Designing a minibinder against SirA

A binder at this site on SirA, the sporulation inhibitor of replication protein from Bacillaceae, faced a mixed chemical problem. Nonpolar side chains on a helix lay beside charged groups and exposed loop backbone. Covering nonpolar surface is generally favorable, but burying polar atoms is costly unless they find new partners.

The target sequence was: MRKYDMYIIKELFANFYYGREYFFYHLFKEYETANIKTKKILSKQIDYISSSIPAIQIYKQLIEQLQGRKDFIMNNGMFLVENSRGSVNFKIYPKKCVMQSTGTMDIDMIFMEALRKTEFNFLVVDLDNERFGWIKPMKDHHYLETLSSR

The starting binder, 71 residues long, was: SEEEEYAEEFANSPSLRVSAEEAKRILEINVEKEGLPLDEAKRLYIQAYYSVEEEDREKIRAVGRRLGLVK

Predicted starting complex, target first:
Amino acid sequence: MRKYDMYIIKELFANFYYGREYFFYHLFKEYETANIKTKKILSKQIDYISSSIPAIQIYKQLIEQLQGRKDFIMNNGMFLVENSRGSVNFKIYPKKCVMQSTGTMDIDMIFMEALRKTEFNFLVVDLDNERFGWIKPMKDHHYLETLSSR
Amino acid sequence: SEEEEYAEEFANSPSLRVSAEEAKRILEINVEKEGLPLDEAKRLYIQAYYSVEEEDREKIRAVGRRLGLVK
């Protein structure tokens, strides 16, 4: 199973840390493993550097791109696509989006391509595999692999 | 507040606006059809209200009242 956390980083911090996005990965990774006291401190830092997810605009784009698919459903605020290639789900939270998938890597691209068509540039984070990258620009479908080779 | 932060972002980003019909549809799908929990639905309502043109905000408020999201 693959899991991606997706954030919109405020422009000031995205610009300041350009080329040093590993800072964001370490912050999110530290939060994942922190005790309750440290999580409270780290959550304030995460909230400070990230934007609230514009749920209306994201819903609009996802519905526009996916509504015609027969393998697409919505349930309890979660988006699901399931077919012979695998399964992928996507959910919007106040400060991040979460995507989980199984099967071939091209099933991940269904939501990533839809999000790429929004005006927002998500930082996509795979905490378990130390992979991260901006959803834009997505030239060769290898954005996570390119950044992780540093 | 969260509402004030969101309003500032949209006041400076007119390209992010949606039509009243789109906002209404998104609220109806998520609240009536998909059963979004009340607290999440109220947050979505606030976003919808500020995502439309000012002249359309009363239309969205009417939808919010009908859906039980605002008094």

All structures and binding effects described here came from computation, not measurement. At the start, the binder's second and third helices met the target helix around I56, Y59 and K60, while its first helix lay near target S52. Each trial made replacements in the best design so far and was compared with it.

In trial 1, my read on Y6F, R43F and G68K was a probable loss in predicted affinity. In helix 1, removing the Y6 hydroxyl cost the contact with target S52. In helix 3, F43 settled against target P94, which arginine had only grazed, while binder position 68 stayed out of contact. The loss at position 6 may have outweighed the gains.

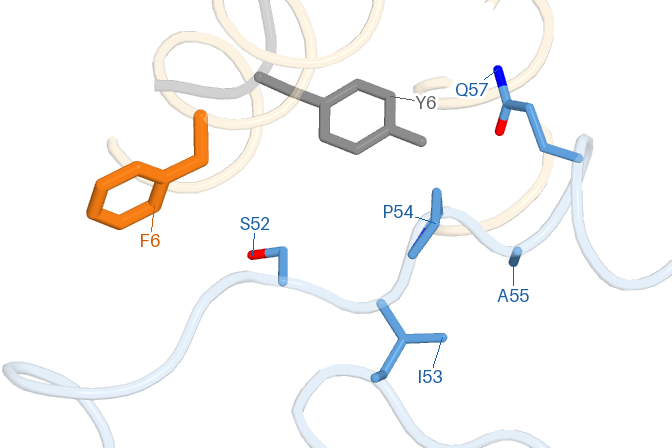
Y6F is shown near target S52, P54 and Q57, with the old side chain gray, the new one orange and target residues blue. Only one of the repeated predictions is pictured each time, with dashes for its possible hydrogen bonds; the description keeps to bonds found in a majority of the models.

In trial 2, given N30E and E34H, predicted binding rose sharply. Both positions lay in helix 2, and position 30 stayed against target Y59. Whereas E34 had touched target M74 and N75, histidine also reached G77, M78 and F79 and hydrogen bonded to the target backbone. A largely neutral ring plausibly suited this patch better than a carboxylate. Binder E9 also gained hydrogen bonds to target S52. Both replacements were carried forward.

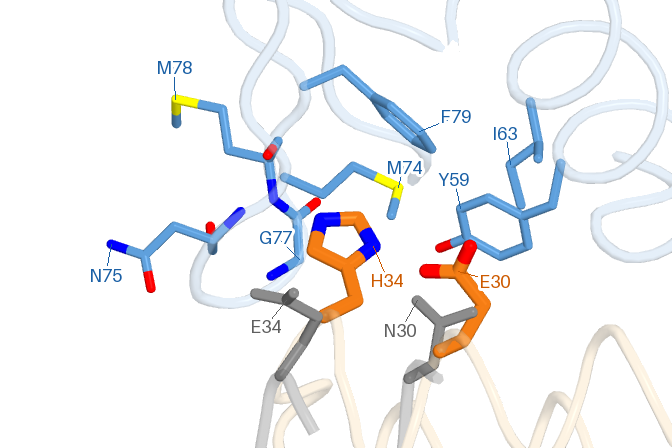
E34H and N30E are shown with target Y59, M74, N75, G77, M78 and F79.

Introduced in trial 3, E4D, D39N and R43F improved the predicted affinity. Positions 4 and 39 had no lasting target contact before or after, and in this model F43 lost the contact that arginine had made with target P94. The contacts did not explain the gain. All three replacements were kept.

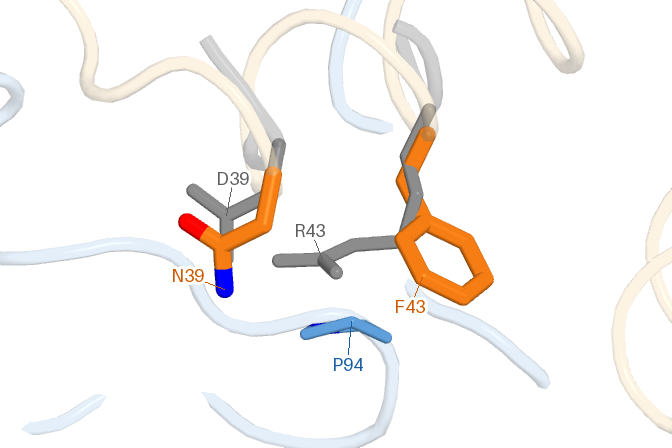
R43F and D39N are shown with target P94.

Trial 4 combined R25S, E30V and H34A, and was predicted to outperform the best design so far. Serine gave up only glancing contacts with target K60 and I63, and valine offered target Y59 a nonpolar partner. H34 had by then retained only its packing against target M74 and a backbone hydrogen bond with N76. Alanine preserved both and added a backbone bond to target G77, perhaps because its small size allowed a closer approach. All three were carried forward.

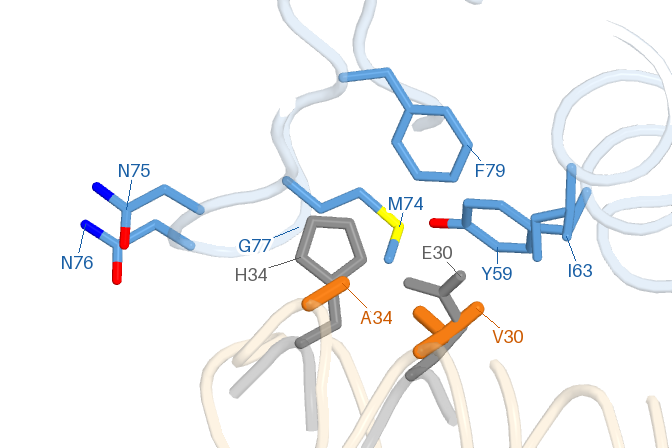
H34A and E30V are shown with target Y59, M74, N76 and G77.

With E22L, A23E and A34L in trial 5, the binder was expected to bind much less tightly. L22 could not keep the salt bridge to target K60, and E23 put a charge against nonpolar target I56. L34 touched more of the target than alanine had, but binder loop residues L16 and V18 lost contacts, suggesting a disturbed fit.

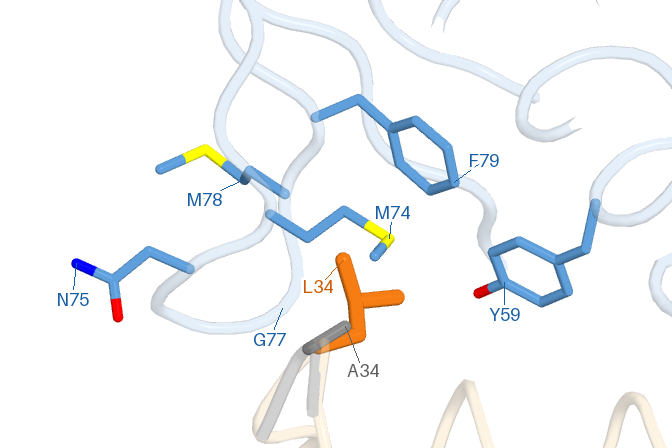
A34L is shown with target Y59, M74, G77, M78 and F79.

Edited by E22D, K33E and L36I in trial 6, the binder was predicted to bind about as strongly. The shorter D22 still paired with target K60, position 33 still only brushed target M74, and loop residue 36 stayed against target G77. The interface chemistry was largely preserved, and the replacements were not adopted.

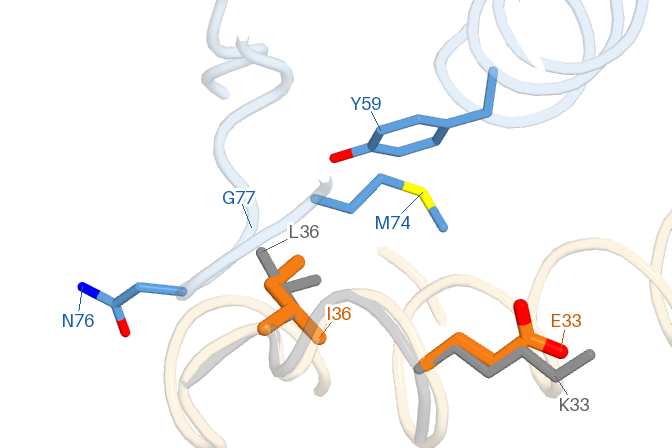
L36I and K33E are shown with target Y59, M74, N76 and G77.

In trial 7, my read on L16M, A23V and P37F was a large predicted loss in affinity. In the binder's first loop, M16 kept the backbone bond to target Q57 but lost leucine's contact with target F120. Positions 23 and 37 gained no partners, and helix 1 lost packing against target S52 and P94. Either loss could have contributed.

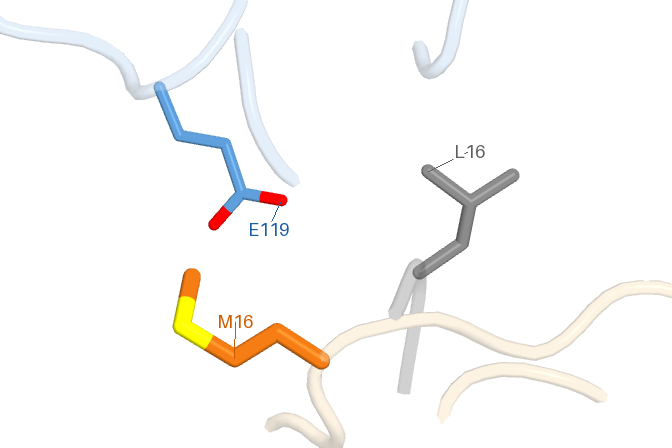
L16M is shown near target E119, with the old binder laid onto the new pose.

In trial 8, given L36I and F43H, modelled binding dropped. The two positions still touched target G77 and P94 respectively, but binder Y6 lost its own contact with that proline. Since L36I had been tolerated in trial 6, suspicion fell on histidine, a more polar partner for proline than phenylalanine.

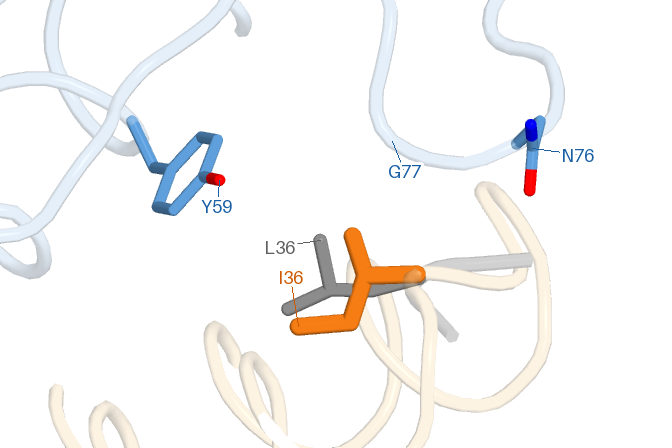
L36I is shown with target Y59, N76 and G77.

Introduced in trial 9, V18T, A23I and E40A severely compromised the predicted affinity. Loop residue V18 had rested against target I56 and Q57, whereas the more polar threonine only skimmed K60. Alanine at 40 removed a salt bridge from helix 3 to target K91. Closer packing of I23 against target I56 apparently could not compensate.

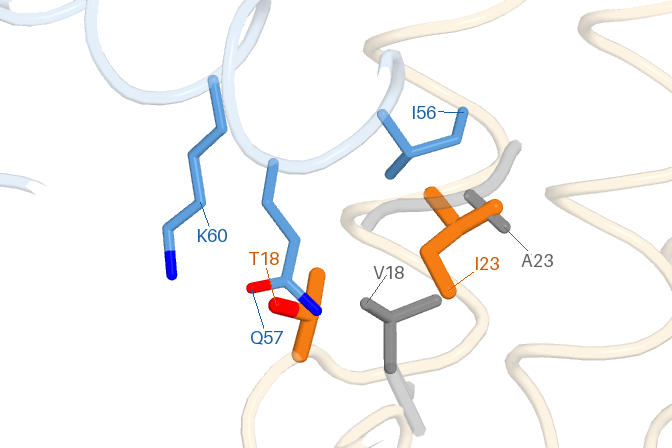
V18T and A23I are shown with target I56, Q57 and K60.

Trial 10 combined V30I, L36M and E40D, and roughly matched the best design so far in predicted binding. I30 reached target F79 as well as Y59, M36 stayed on target G77, and D40 kept the salt bridge to target K91. These conservative replacements brought no clear benefit and were not kept.

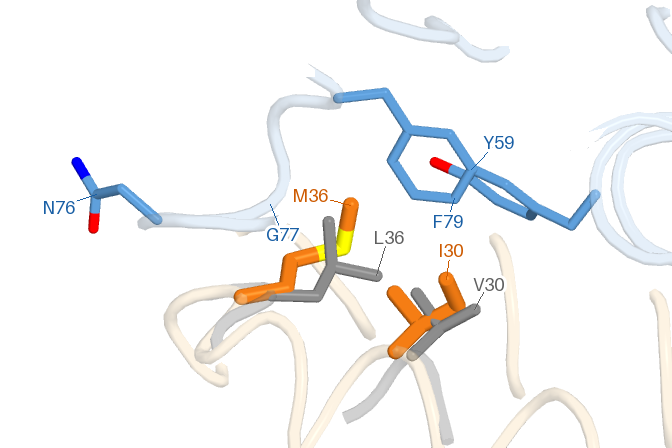
L36M and V30I are shown with target Y59, N76, G77 and F79.

With V30S, K33M and P37G in trial 11, the binder was expected to bind far less tightly. No reliable bound arrangement emerged, so the new contacts were unknown. V30 had lain against target Y59 and P37 against target N76. Serine may have weakened that nonpolar packing, and glycine may have loosened the loop.

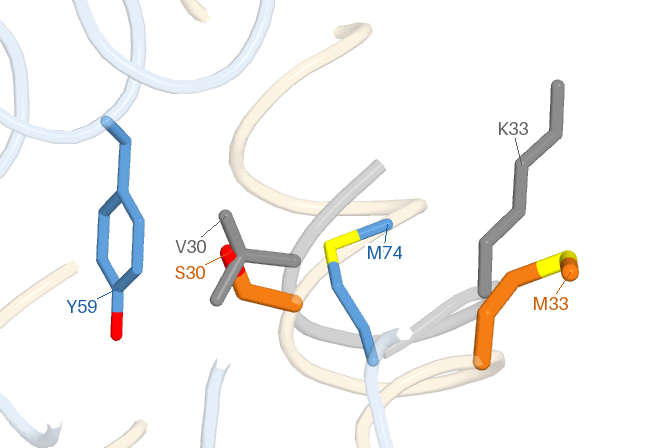
V30S and K33M are shown with target Y59 and M74.

Edited by E9D and L36F in trial 12, the binder was predicted to bind much less strongly. E9 had hydrogen bonded to both the backbone and side chain of target S52, and aspartate, one methylene shorter, made neither bond. F36 added a contact with target Y59, but binder Y6, F10 and V18 each lost one. Side chain reach at position 9 probably mattered.

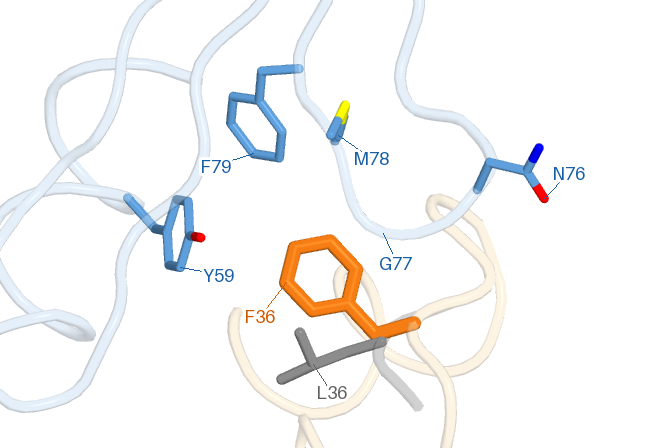
L36F is shown with target Y59, N76, G77 and F79.

In trial 13, my read on A23V and L44Y was a large loss in computed affinity. Position 23 still only grazed target I56. From helix 3, L44 had covered target A55, I56 and Y59. Tyrosine gained a hydrogen bond to the backbone of target I92 but left I56, suggesting that its long ring fitted the helix less well than branched leucine.

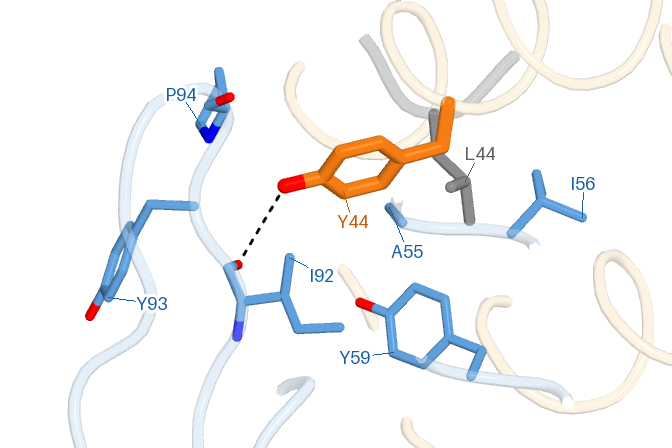
L44Y is shown with target A55, I56, Y59 and I92.

In trial 14, given L16I and I26M, predicted binding dropped. M26 kept isoleucine's contacts with target I56, Y59 and K60 and added I63. I16 still touched target F120 but lost the backbone bond to Q57, perhaps because branching near the backbone altered the loop. Helix 1 also lost contacts with target S52.

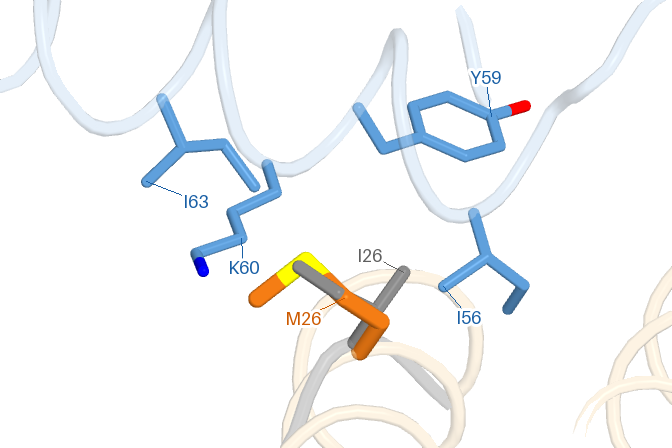
I26M is shown with target I56, Y59, K60 and I63.

Introduced in trial 15, E9V and F10A greatly reduced the predicted affinity. Both original side chains had touched target S52, and neither successor held a target contact. Valine's side chain cannot hydrogen bond and alanine offers little surface, so helix 1 probably lost much of its grip.

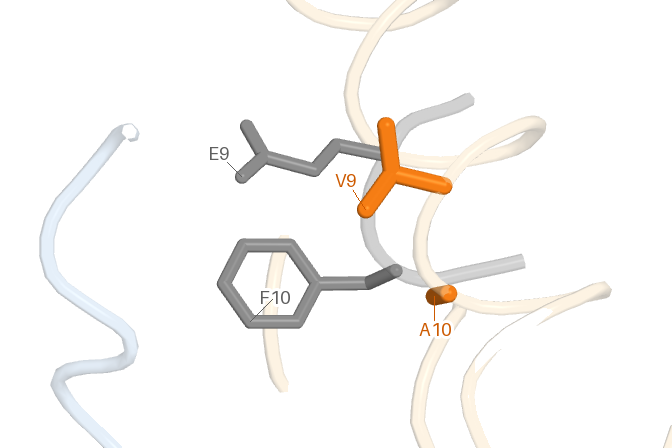
E9V and F10A are shown with the old binder laid onto the new pose and no target residue close enough to draw.

Trial 16 combined F10A and A34S, and was predicted to underperform the best design so far. Position 10 again lost target S52, and binder Y6 and E9 lost contacts there too, hinting that F10 supported its neighbors. S34 still bonded to target N76 and G77, although the link to G77 was no longer backbone to backbone.

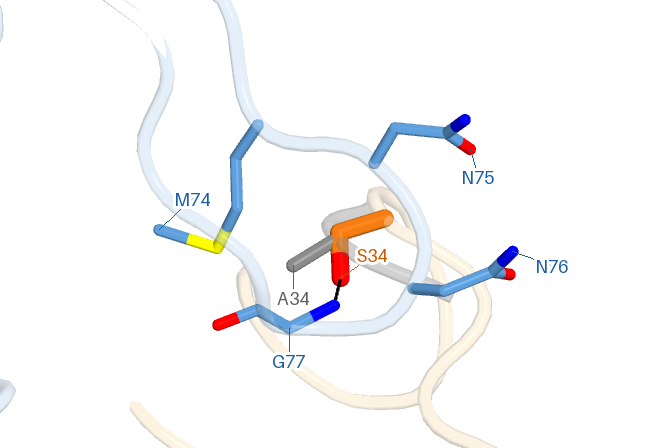
A34S is shown with target M74, N75, N76 and G77.

With E22F and F43I in trial 17, the binder was expected to bind much less tightly. F22 spread over target I56, Q57 and K60 but gave up the salt bridge. I43 stayed on target P94, while binder Y6 lost it. As in trial 5, nonpolar contact seemed a poor substitute for the charge at 22.

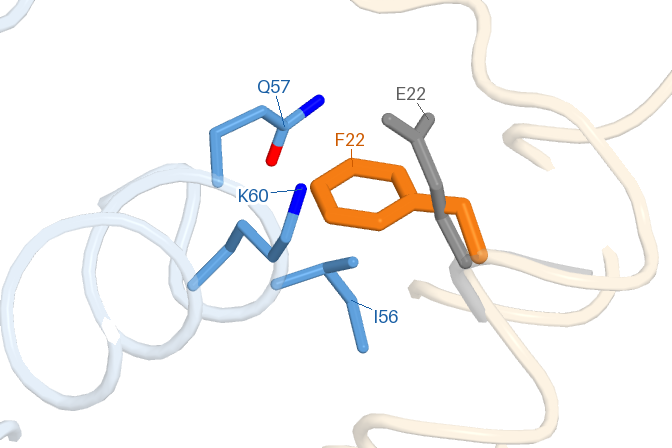
E22F is shown with target I56, Q57 and K60.

Edited by E9L, I26L and A34T in trial 18, the binder was predicted to bind far less strongly. L9 lost the hydrogen bonds to target S52, L26 no longer reached target K60, and T34 lost the backbone bonds to target N76 and G77. Branched threonine may have crowded that loop, but any of the three could have been responsible.

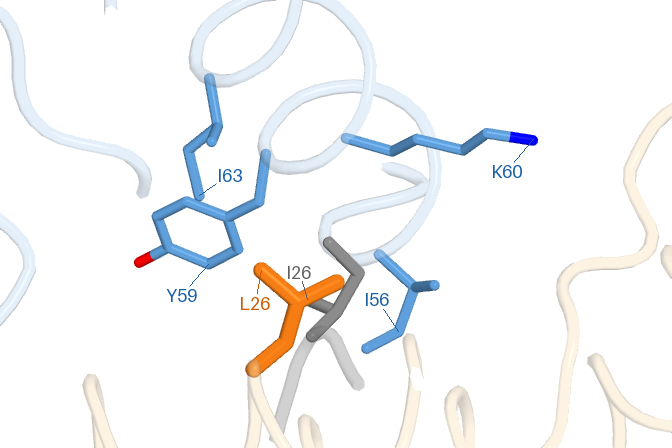
I26L is shown with target I56, Y59, K60 and I63.

In trial 19, my read on E22W, E40D and A48K was a large predicted loss in affinity. The binder could not be placed with confidence, so any explanation was tentative. Tryptophan removed the charge that had paired with target K60, and lysine put bulk and charge where A48 had met target I56. E40D, tolerated in trial 10, was a less likely cause.

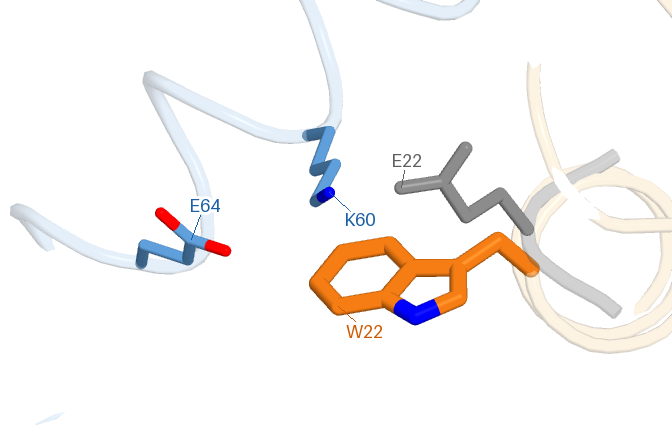
E22W is shown near target K60 and E64, with the variant laid onto the earlier design's pose.

The best design overall came from trial 4 and was predicted to bind far better than the start. Its net replacements were E4D, R25S, N30V, E34A, D39N and R43F.

Its sequence was: SEEDEYAEEFANSPSLRVSAEEAKSILEIVVEKAGLPLNEAKFLYIQAYYSVEEEDREKIRAVGRRLGLVK

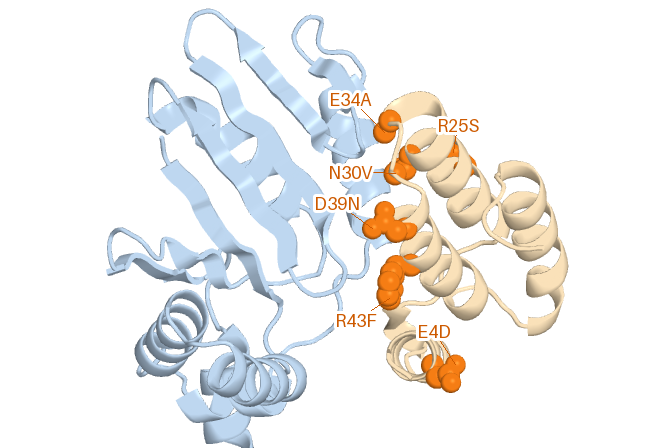
The final complex is shown with the target pale blue, the binder pale orange and side chains that differ from the start as orange spheres.

Because replacements always came in groups, the lessons for single positions remained inferences. The predictions favored aliphatic side chains at binder positions 18, 26, 30 and 44, with a small A48, covering the target helix around I56 and Y59. They also favored alanine at 34, bonded through its backbone to target N76 and G77, leucine at 16 against target F120, and phenylalanine at 43 beside target P94.

Around that core, the predictions favored Y6, E9 and F10 together at target S52, and acids of either length at 22 and 40 facing target K60 and K91. Binder Q47, never varied, hydrogen bonded to the target backbone. The changes to avoid, by these predictions, were removing those acids, shortening E9, and putting polar or oversized side chains into the nonpolar core, even when they added contacts.